The target is a putative Se/S carrier protein-like domain-containing protein from Clostridiaceae.

Target sequence: MQYGEGKFIIVFTSNYHAYYIEELLRRHNIDSIYKKAPRAIARSCNSAIYLSKEKDLHKALELIKQGKVPFQSVFEIHRYDKKIEYQKVLL

Starting nanobody, numbered sequentially along the chain: QVQLQESGGGLVQPGGSLRLSCAASGFMLILYAMSWVRQAPEKGLEWVSTISGRDGTTYYKDSVKGRFTVSRDNAKNTLYLQMNSLKPEDAAQYYCAREQYIYRGDDVTYKLLRGQGTQVTVSS

The two are predicted to dock like this:
Amino acid sequence: MQYGEGKFIIVFTSNYHAYYIEELLRRHNIDSIYKKAPRAIARSCNSAIYLSKEKDLHKALELIKQGKVPFQSVFEIHRYDKKIEYQKVLL
Amino acid sequence: QVQLQESGGGLVQPGGSLRLSCAASGFMLILYAMSWVRQAPEKGLEWVSTISGRDGTTYYKDSVKGRFTVSRDNAKNTLYLQMNSLKPEDAAQYYCAREQYIYRGDDVTYKLLRGQGTQVTVSS
């Protein structure tokens, strides 16, 4: 069960592309959360998919590649007591 | 914990070959662009090669093109640098590296994750 924020974020340029990937992930029984990207990493209120497992991120990126779906960026989420850091995944 | 460990260095004659290895732990190599960098005595850190995480595209410093090949083995989570036709100017401590850009509020911090390195020596 996924509750709260995941460990990885895929930021998209289009709501439709984020919706499409969310549906594919559901068909593959991969839990994800669709919501706005954090402002620290996306100024334009971009749609994003949050994932909790590294293997799920890998599968999501494979599905994105196969479908030739545009996306903006990928980040790891690192949480501390009072701070959140986002580490860019350089692909 | 994220770690990188290089191995495979040694002494070779000019024109010889070596294959360097970099074992990654704590993350999946395939998700990240990975680089080889090197440092000769009394010189700064020099970029050698990069392999892209997204599509596996490889990039090389001009002076090593055609001689060096970067690759990875996903099953072993290991990065390689095949070095052929080695020259004295290739002698250096070699590191595998992952660039890190950390976003914290309005700040972005750059860090270079690397291991202890492995020494390549080319005898004249």

All structures and binding outcomes here were predicted by computation, and none was measured in an experiment.

The first design changed the binder's Tyr101 to Asp. In CDR3, the tyrosine had rested against the target's Leu90 and shared a backbone hydrogen bond with its Lys88. Modelled against the target, the variant lost affinity relative to the starting design. The backbone bond survived, but the Leu90 contact went, as did one between the binder's Arg54 and the target's Phe71. A short, charged side chain was probably a poor partner for leucine.

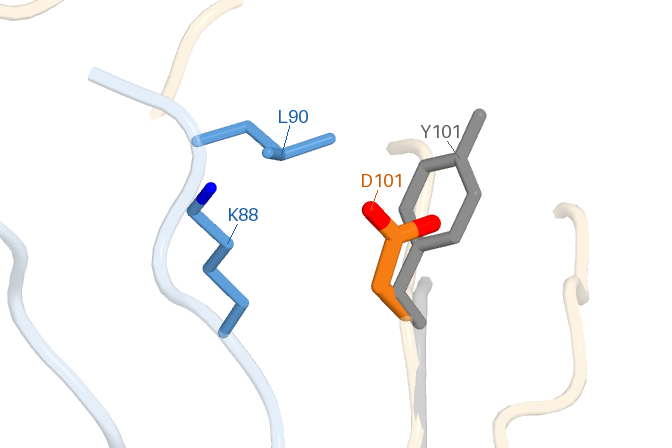
Tyr101 to Asp beside the target's Lys88 and Leu90, with the old side chain in gray, the new one in orange and target residues in blue. Dashes in these pictures mark polar contacts in a single prediction; the text counts only contacts that most of the models share.

Next came Tyr32 to Ser with Tyr103 to Phe. In CDR1, Tyr32 had hydrogen-bonded to the target's Glu76 and touched its Val89, while Tyr103 in CDR3 lay against the target's Ile41, Phe75 and Tyr86. Following these mutations, the target was predicted to be bound far worse than by the starting design. The binder could not be placed reliably, so there were no contacts to interpret, and neither mutation could be singled out.

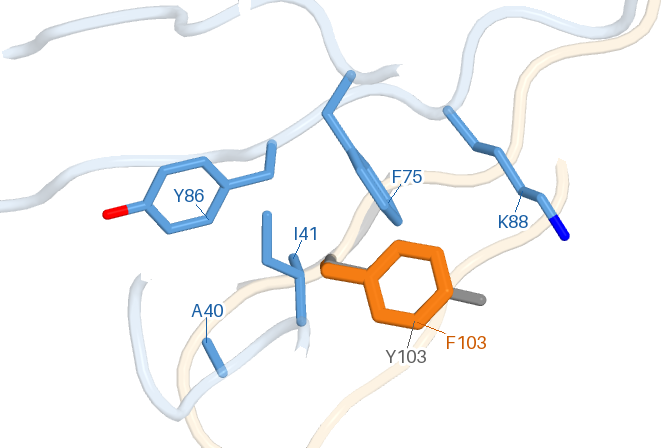
Tyr103 to Phe, shown with the target's Ile41, Phe75 and Tyr86.

Another design paired Leu31 to Val with Tyr103 to Trp. Leu31 had nestled against Glu54, Leu57 and His58 on a target helix, and Tyr103 against the patch around the target's Phe75. Together, the mutations lowered predicted affinity. Tryptophan kept the tyrosine's contacts and reached the target's Lys88, and the binder's Tyr32 gained a hydrogen bond to the target's Glu54, but valine touched only His58. Reduced contact with the helix may have outweighed the additions, though the bulkier ring could also have been responsible.

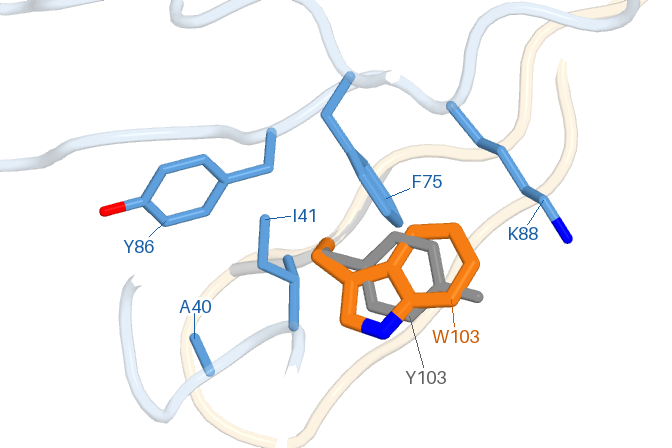
Tyr103 to Trp among the target's Ile41, Phe75, Tyr86 and Lys88.

Arg54 to Lys was then combined with Tyr103 to Thr. The CDR2 arginine had touched the target's Phe71 and Leu91, and the tyrosine its Ile41, Phe75 and Tyr86. This variant showed a loss in computed affinity. Lysine retained only Leu91. Threonine met the target's Ala40 and Ile41 and kept a backbone bond to Tyr86, but no longer lay against either aromatic residue. Either loss could have mattered, despite a new contact between the binder's Ile102 and the target's Gln87.

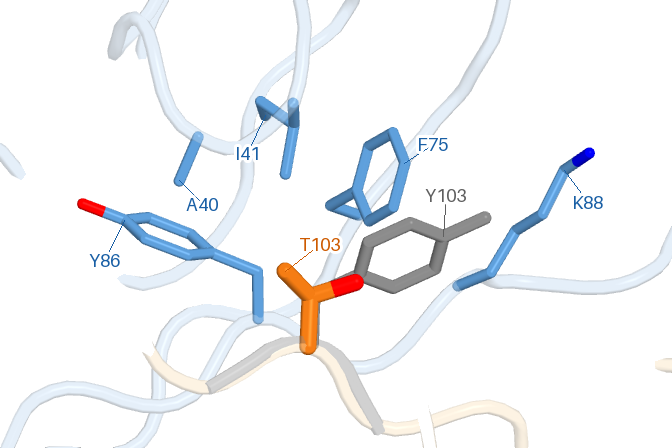
Tyr103 to Thr near the target's Ala40, Ile41, Phe75 and Tyr86.

Tyr103 to Val came on its own, replacing the ring that had spanned the target's Ile41, Phe75 and Tyr86. Afterward, the target was expected to be bound less well than by the starting design. Valine still reached Ile41 and Phe75 and preserved the backbone bond to Tyr86, but lost the packing against that residue. Being hydrophobic was apparently not enough, and the patch seemed to need the breadth of a ring.

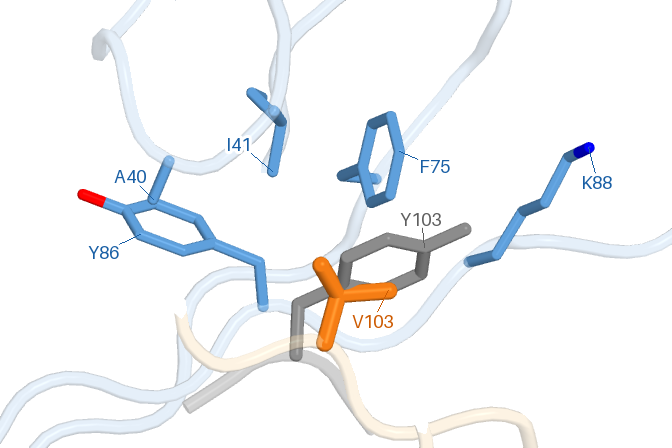
Tyr103 to Val, with the target's Ile41, Phe75 and Tyr86.

The next design carried Tyr32 to Arg and Asp107 to Thr. Tyr32 had contacted the target's Glu76 and Val89, whereas Asp107 in CDR3 had no consistent partner on the target. The pair raised the binder's predicted affinity, making this the best design so far, and both mutations were carried forward. Arginine formed salt bridges with the target's Glu54 and Glu76 while staying against Val89, and Thr107 made no lasting contact. A positive charge between acidic side chains was the likelier explanation, although the mutations were not separated.

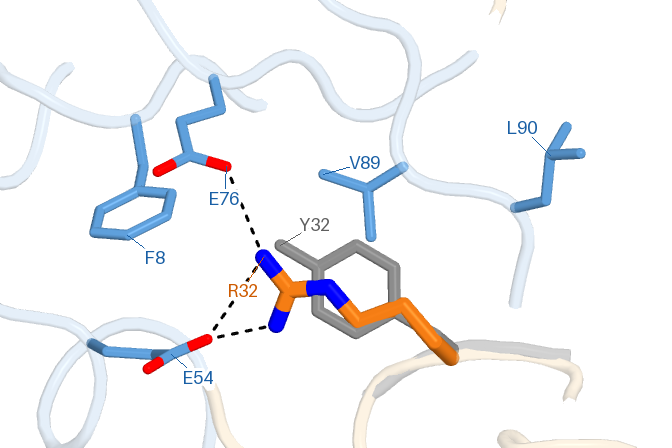
Tyr32 to Arg among the target's Glu54, Glu76 and Val89.

On that background came Asp55 to Glu in CDR2, where the aspartate had only grazed the target's Lys65. Assessed against the target, the variant gained predicted affinity and became the best design so far. Glutamate formed a salt bridge with Lys65, although the binder's Arg54 lost contact with the target's Leu91. Glutamate has the same charge as aspartate on a side chain one carbon longer, so the benefit probably came from reach.

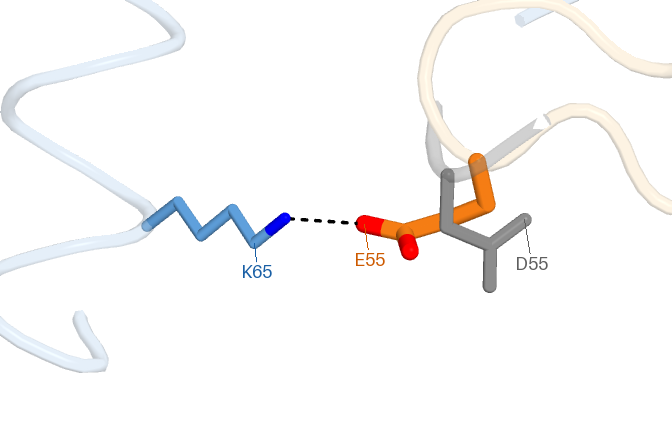
Asp55 to Glu beside the target's Lys65.

Arg104 to Val replaced a CDR3 residue that had leaned on the target's Glu85 and formed a salt bridge with it. Following this mutation, the target was predicted to be bound about as well as by the best design so far, and arginine was retained. Valine still touched Glu85 but could not pair with its charge. The salt bridge may have been worth little, as often happens when water competes for charged groups.

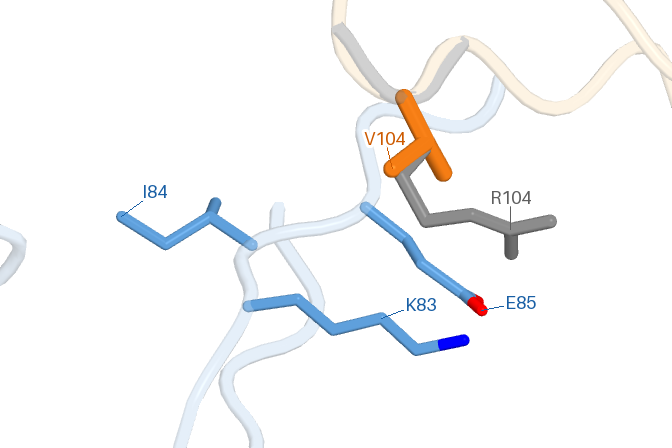
Arg104 to Val alongside the target's Lys83, Ile84 and Glu85.

Phe27 to Tyr added a hydroxyl to a CDR1 residue that had just brushed the target's Glu54. The mutation lowered modelled affinity and was dropped. Tyrosine was equally marginal at the interface, but the binder's Arg32 lost its contact with the target's Val89. The effect may have been indirect, through a small shift in the loop.

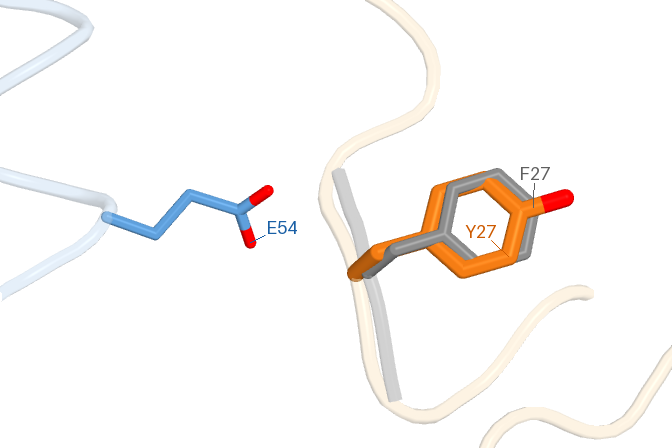
Phe27 to Tyr near the target's Glu54.

Then came Arg54 to Leu. By this stage, the binder's arginine lay against the target's Leu61 and hydrogen-bonded to its backbone. The variant showed a gain in computed affinity and was carried forward as the best design so far. Leucine settled against the target's Leu91, and the binder's Met28 picked up a contact with the target's Lys55. A nonpolar side chain plausibly suited these leucine-rich surroundings better than a charged one, a reading also compatible with the earlier lysine design.

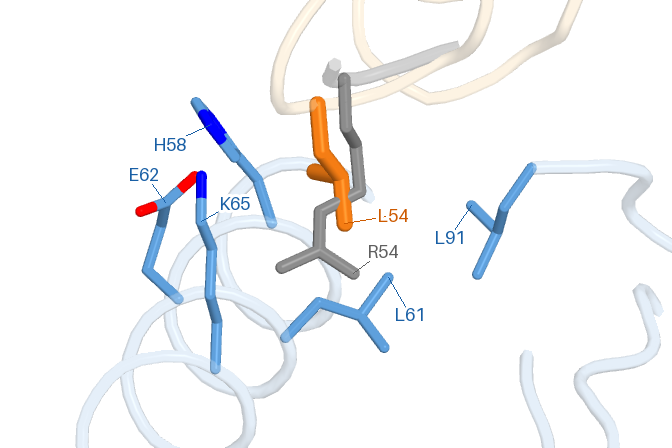
Arg54 to Leu, with the target's His58, Leu61, Lys65 and Leu91.

Arg104 to Val was tried again on the updated binder. Here the arginine had a salt bridge to the target's Glu85 but also sat against its positively charged Lys83. With valine in place, the target was expected to be bound about as well as before, and the mutation was not kept. Only a contact with Glu85 remained. Losing an attraction and relieving a repulsion may have roughly cancelled, or the position may simply have contributed little in either background.

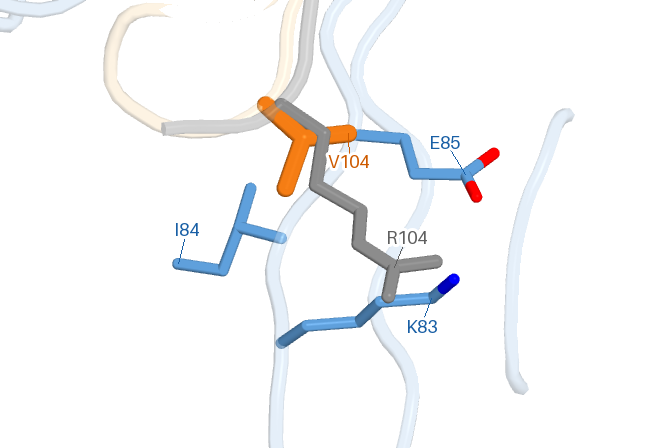
Arg104 to Val, shown with the target's Lys83 and Glu85.

Met28 to His and Leu31 to Ser were made together in CDR1. Met28 had touched the target's Glu54, Lys55 and His58, with a hydrogen bond from its backbone to Glu54, while Leu31 had covered Glu54, Leu57 and His58. These mutations sharply lowered predicted affinity. Histidine merely touched Glu54, and serine offered only a hydrogen bond to His58, although the binder's Ala33 gained a contact with the target's Leu90. Stripping nonpolar cover from the helix was the likely cost, with each mutation's share unknown.

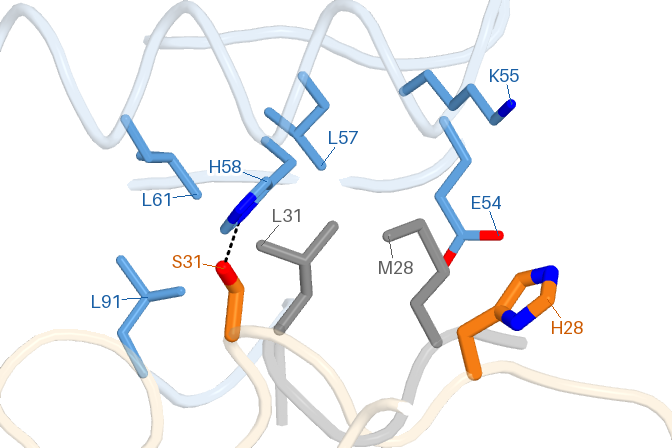
Met28 to His and Leu31 to Ser beside the target's Glu54, Lys55, Leu57 and His58.

Tyr101 to Leu returned to the binder residue that rested on the target's Leu90 and paired with the backbone of its Lys88. Modelled against the target, this variant showed essentially no change in affinity, so tyrosine stayed. Leucine preserved both interactions and also leaned against Lys88. Set beside the aspartate result, this suggested that the position needed nonpolar bulk, which did not have to be aromatic.

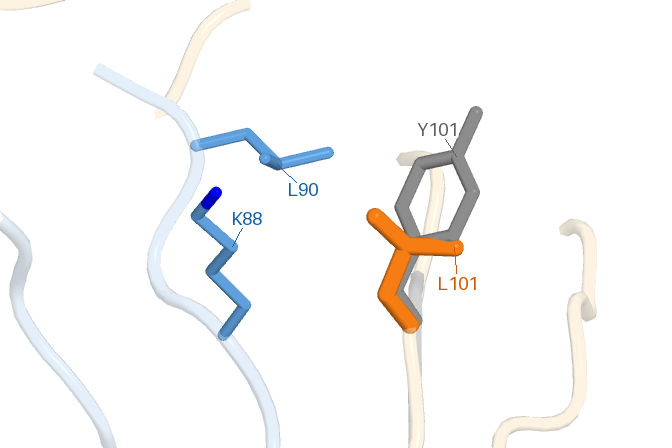
Tyr101 to Leu next to the target's Lys88 and Leu90.

Arg32 to Phe replaced the side chain that had bridged the target's Glu54 and Glu76 and touched its Val89. Following the mutation, the target was predicted to be bound worse than by the best design so far. Phenylalanine lay against Glu76 and Val89 but could form no salt bridges, and a new one from the binder's Arg98 to Glu76 evidently did not compensate. This single mutation supported the idea that positive charge mattered at position 32.

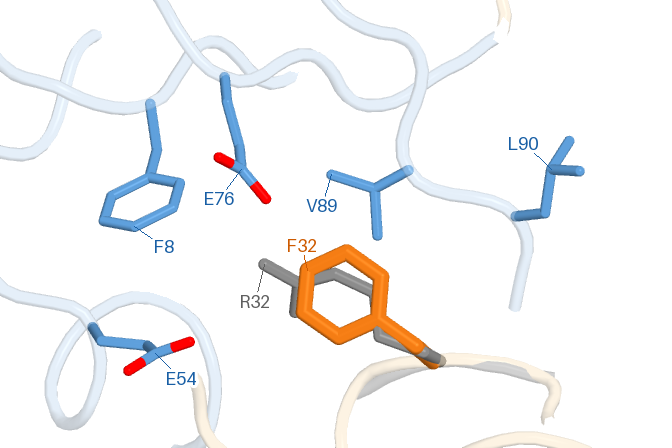
Arg32 to Phe among the target's Glu54, Glu76 and Val89.

Another design combined Arg32 to Ile with Glu55 to Asp. Arg32 had paired with the target's Glu54 and Glu76, while Glu55 by now touched the target's Lys65 without a clear salt bridge. The combination greatly reduced computed affinity. Isoleucine only skimmed the target's Val89 and Leu90, and aspartate hardly reached Lys65. Elsewhere, the binder's Met28, Leu31 and Arg98 lost their respective links to the target's Lys55, Leu57 and Gln87. Removing a charge and shortening both side chains seemed to loosen the wider interface.

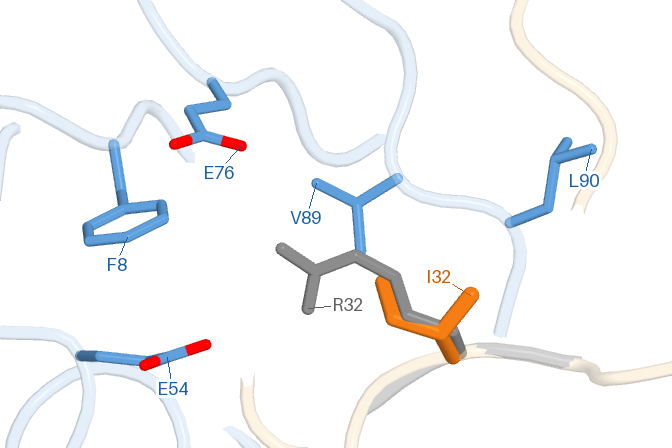
Arg32 to Ile, with the target's Glu54, Glu76, Val89 and Leu90.

Arg98 to Lys altered a CDR3 residue that had hydrogen-bonded to the target's Gln87. The variant came out about level with the best design so far in predicted affinity and was not adopted. Lysine made the same hydrogen bond, so either long, positively charged donor appeared to serve.

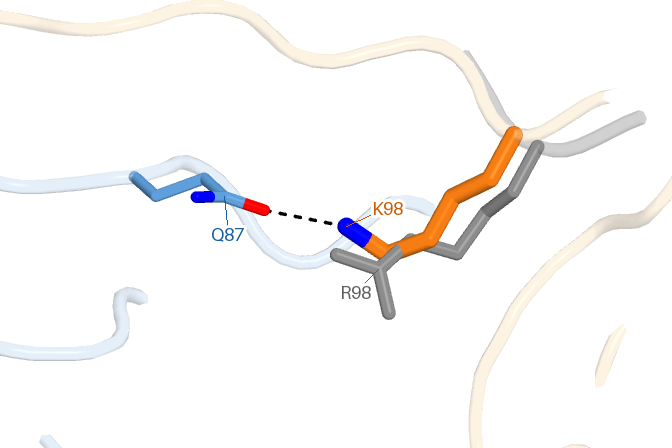
Arg98 to Lys beside the target's Gln87.

Tyr103 to Phe, this time alone, removed the hydroxyl from the ring lying against the target's Ile41, Phe75 and Tyr86. Afterward, the target was expected to be bound about as well as by the best design so far, which kept its tyrosine. Phenylalanine reproduced the contacts, including the backbone bond to Tyr86, so the hydroxyl looked dispensable. That cast suspicion on Tyr32 to Ser in the earlier pairing, although the binder had changed in between.

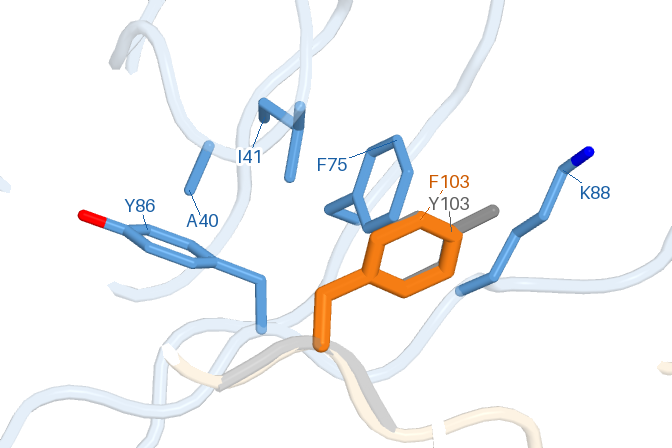
Tyr103 to Phe near the target's Ile41, Phe75 and Tyr86.

Ile30 to Val trimmed a CDR1 side chain that had touched the target's His58. The mutation left modelled affinity about the same and was not carried forward. Valine still met His58, suggesting that the extra methyl group added little.

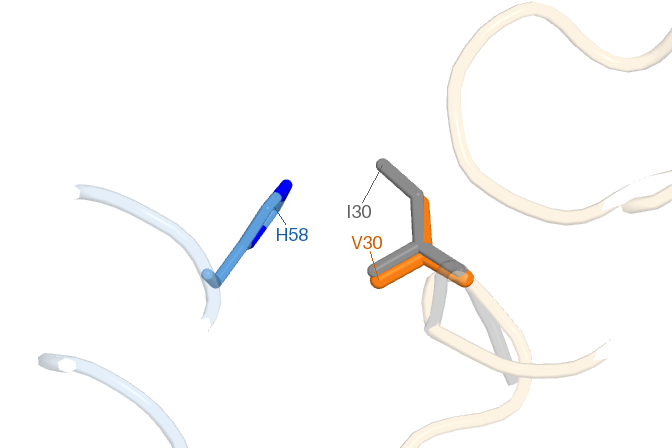
Ile30 to Val beside the target's His58.

The best design overall carried Tyr32 to Arg, Arg54 to Leu, Asp55 to Glu and Asp107 to Thr. It was predicted to bind far better than the starting nanobody, and its interface was modelled with confidence.

Final sequence: QVQLQESGGGLVQPGGSLRLSCAASGFMLILRAMSWVRQAPEKGLEWVSTISGLEGTTYYKDSVKGRFTVSRDNAKNTLYLQMNSLKPEDAAQYYCAREQYIYRGDTVTYKLLRGQGTQVTVSS

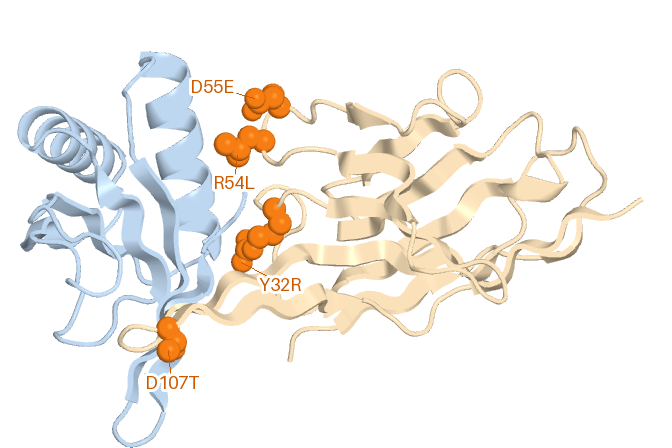
The whole final complex, with the target in pale blue, the binder in pale orange and the side chains that differ from the start as orange spheres.

For this target, the predictions favored a binder that engaged all three CDRs. In CDR1, they favored arginine at position 32, between the target's Glu54 and Glu76, and sizeable nonpolar residues at 28 and 31 against the helix bearing its His58, though the evidence for those two came from paired mutations. In CDR2, they preferred leucine at 54, beside the target's Leu91, and glutamate at 55, long enough to reach its Lys65.

In CDR3, binder positions 101 and 103 formed backbone hydrogen bonds with the target's strand at Lys88 and Tyr86. Their side chains mattered too: the predictions favored tyrosine or leucine at 101, and tyrosine or phenylalanine at 103. Valine at 30 or 104 and lysine at 98 were tolerated. The changes to avoid, by the same predictions, were an uncharged residue at 32, small or polar replacements at 28 and 31, aspartate at 101, a small side chain at 103 and tyrosine at 27.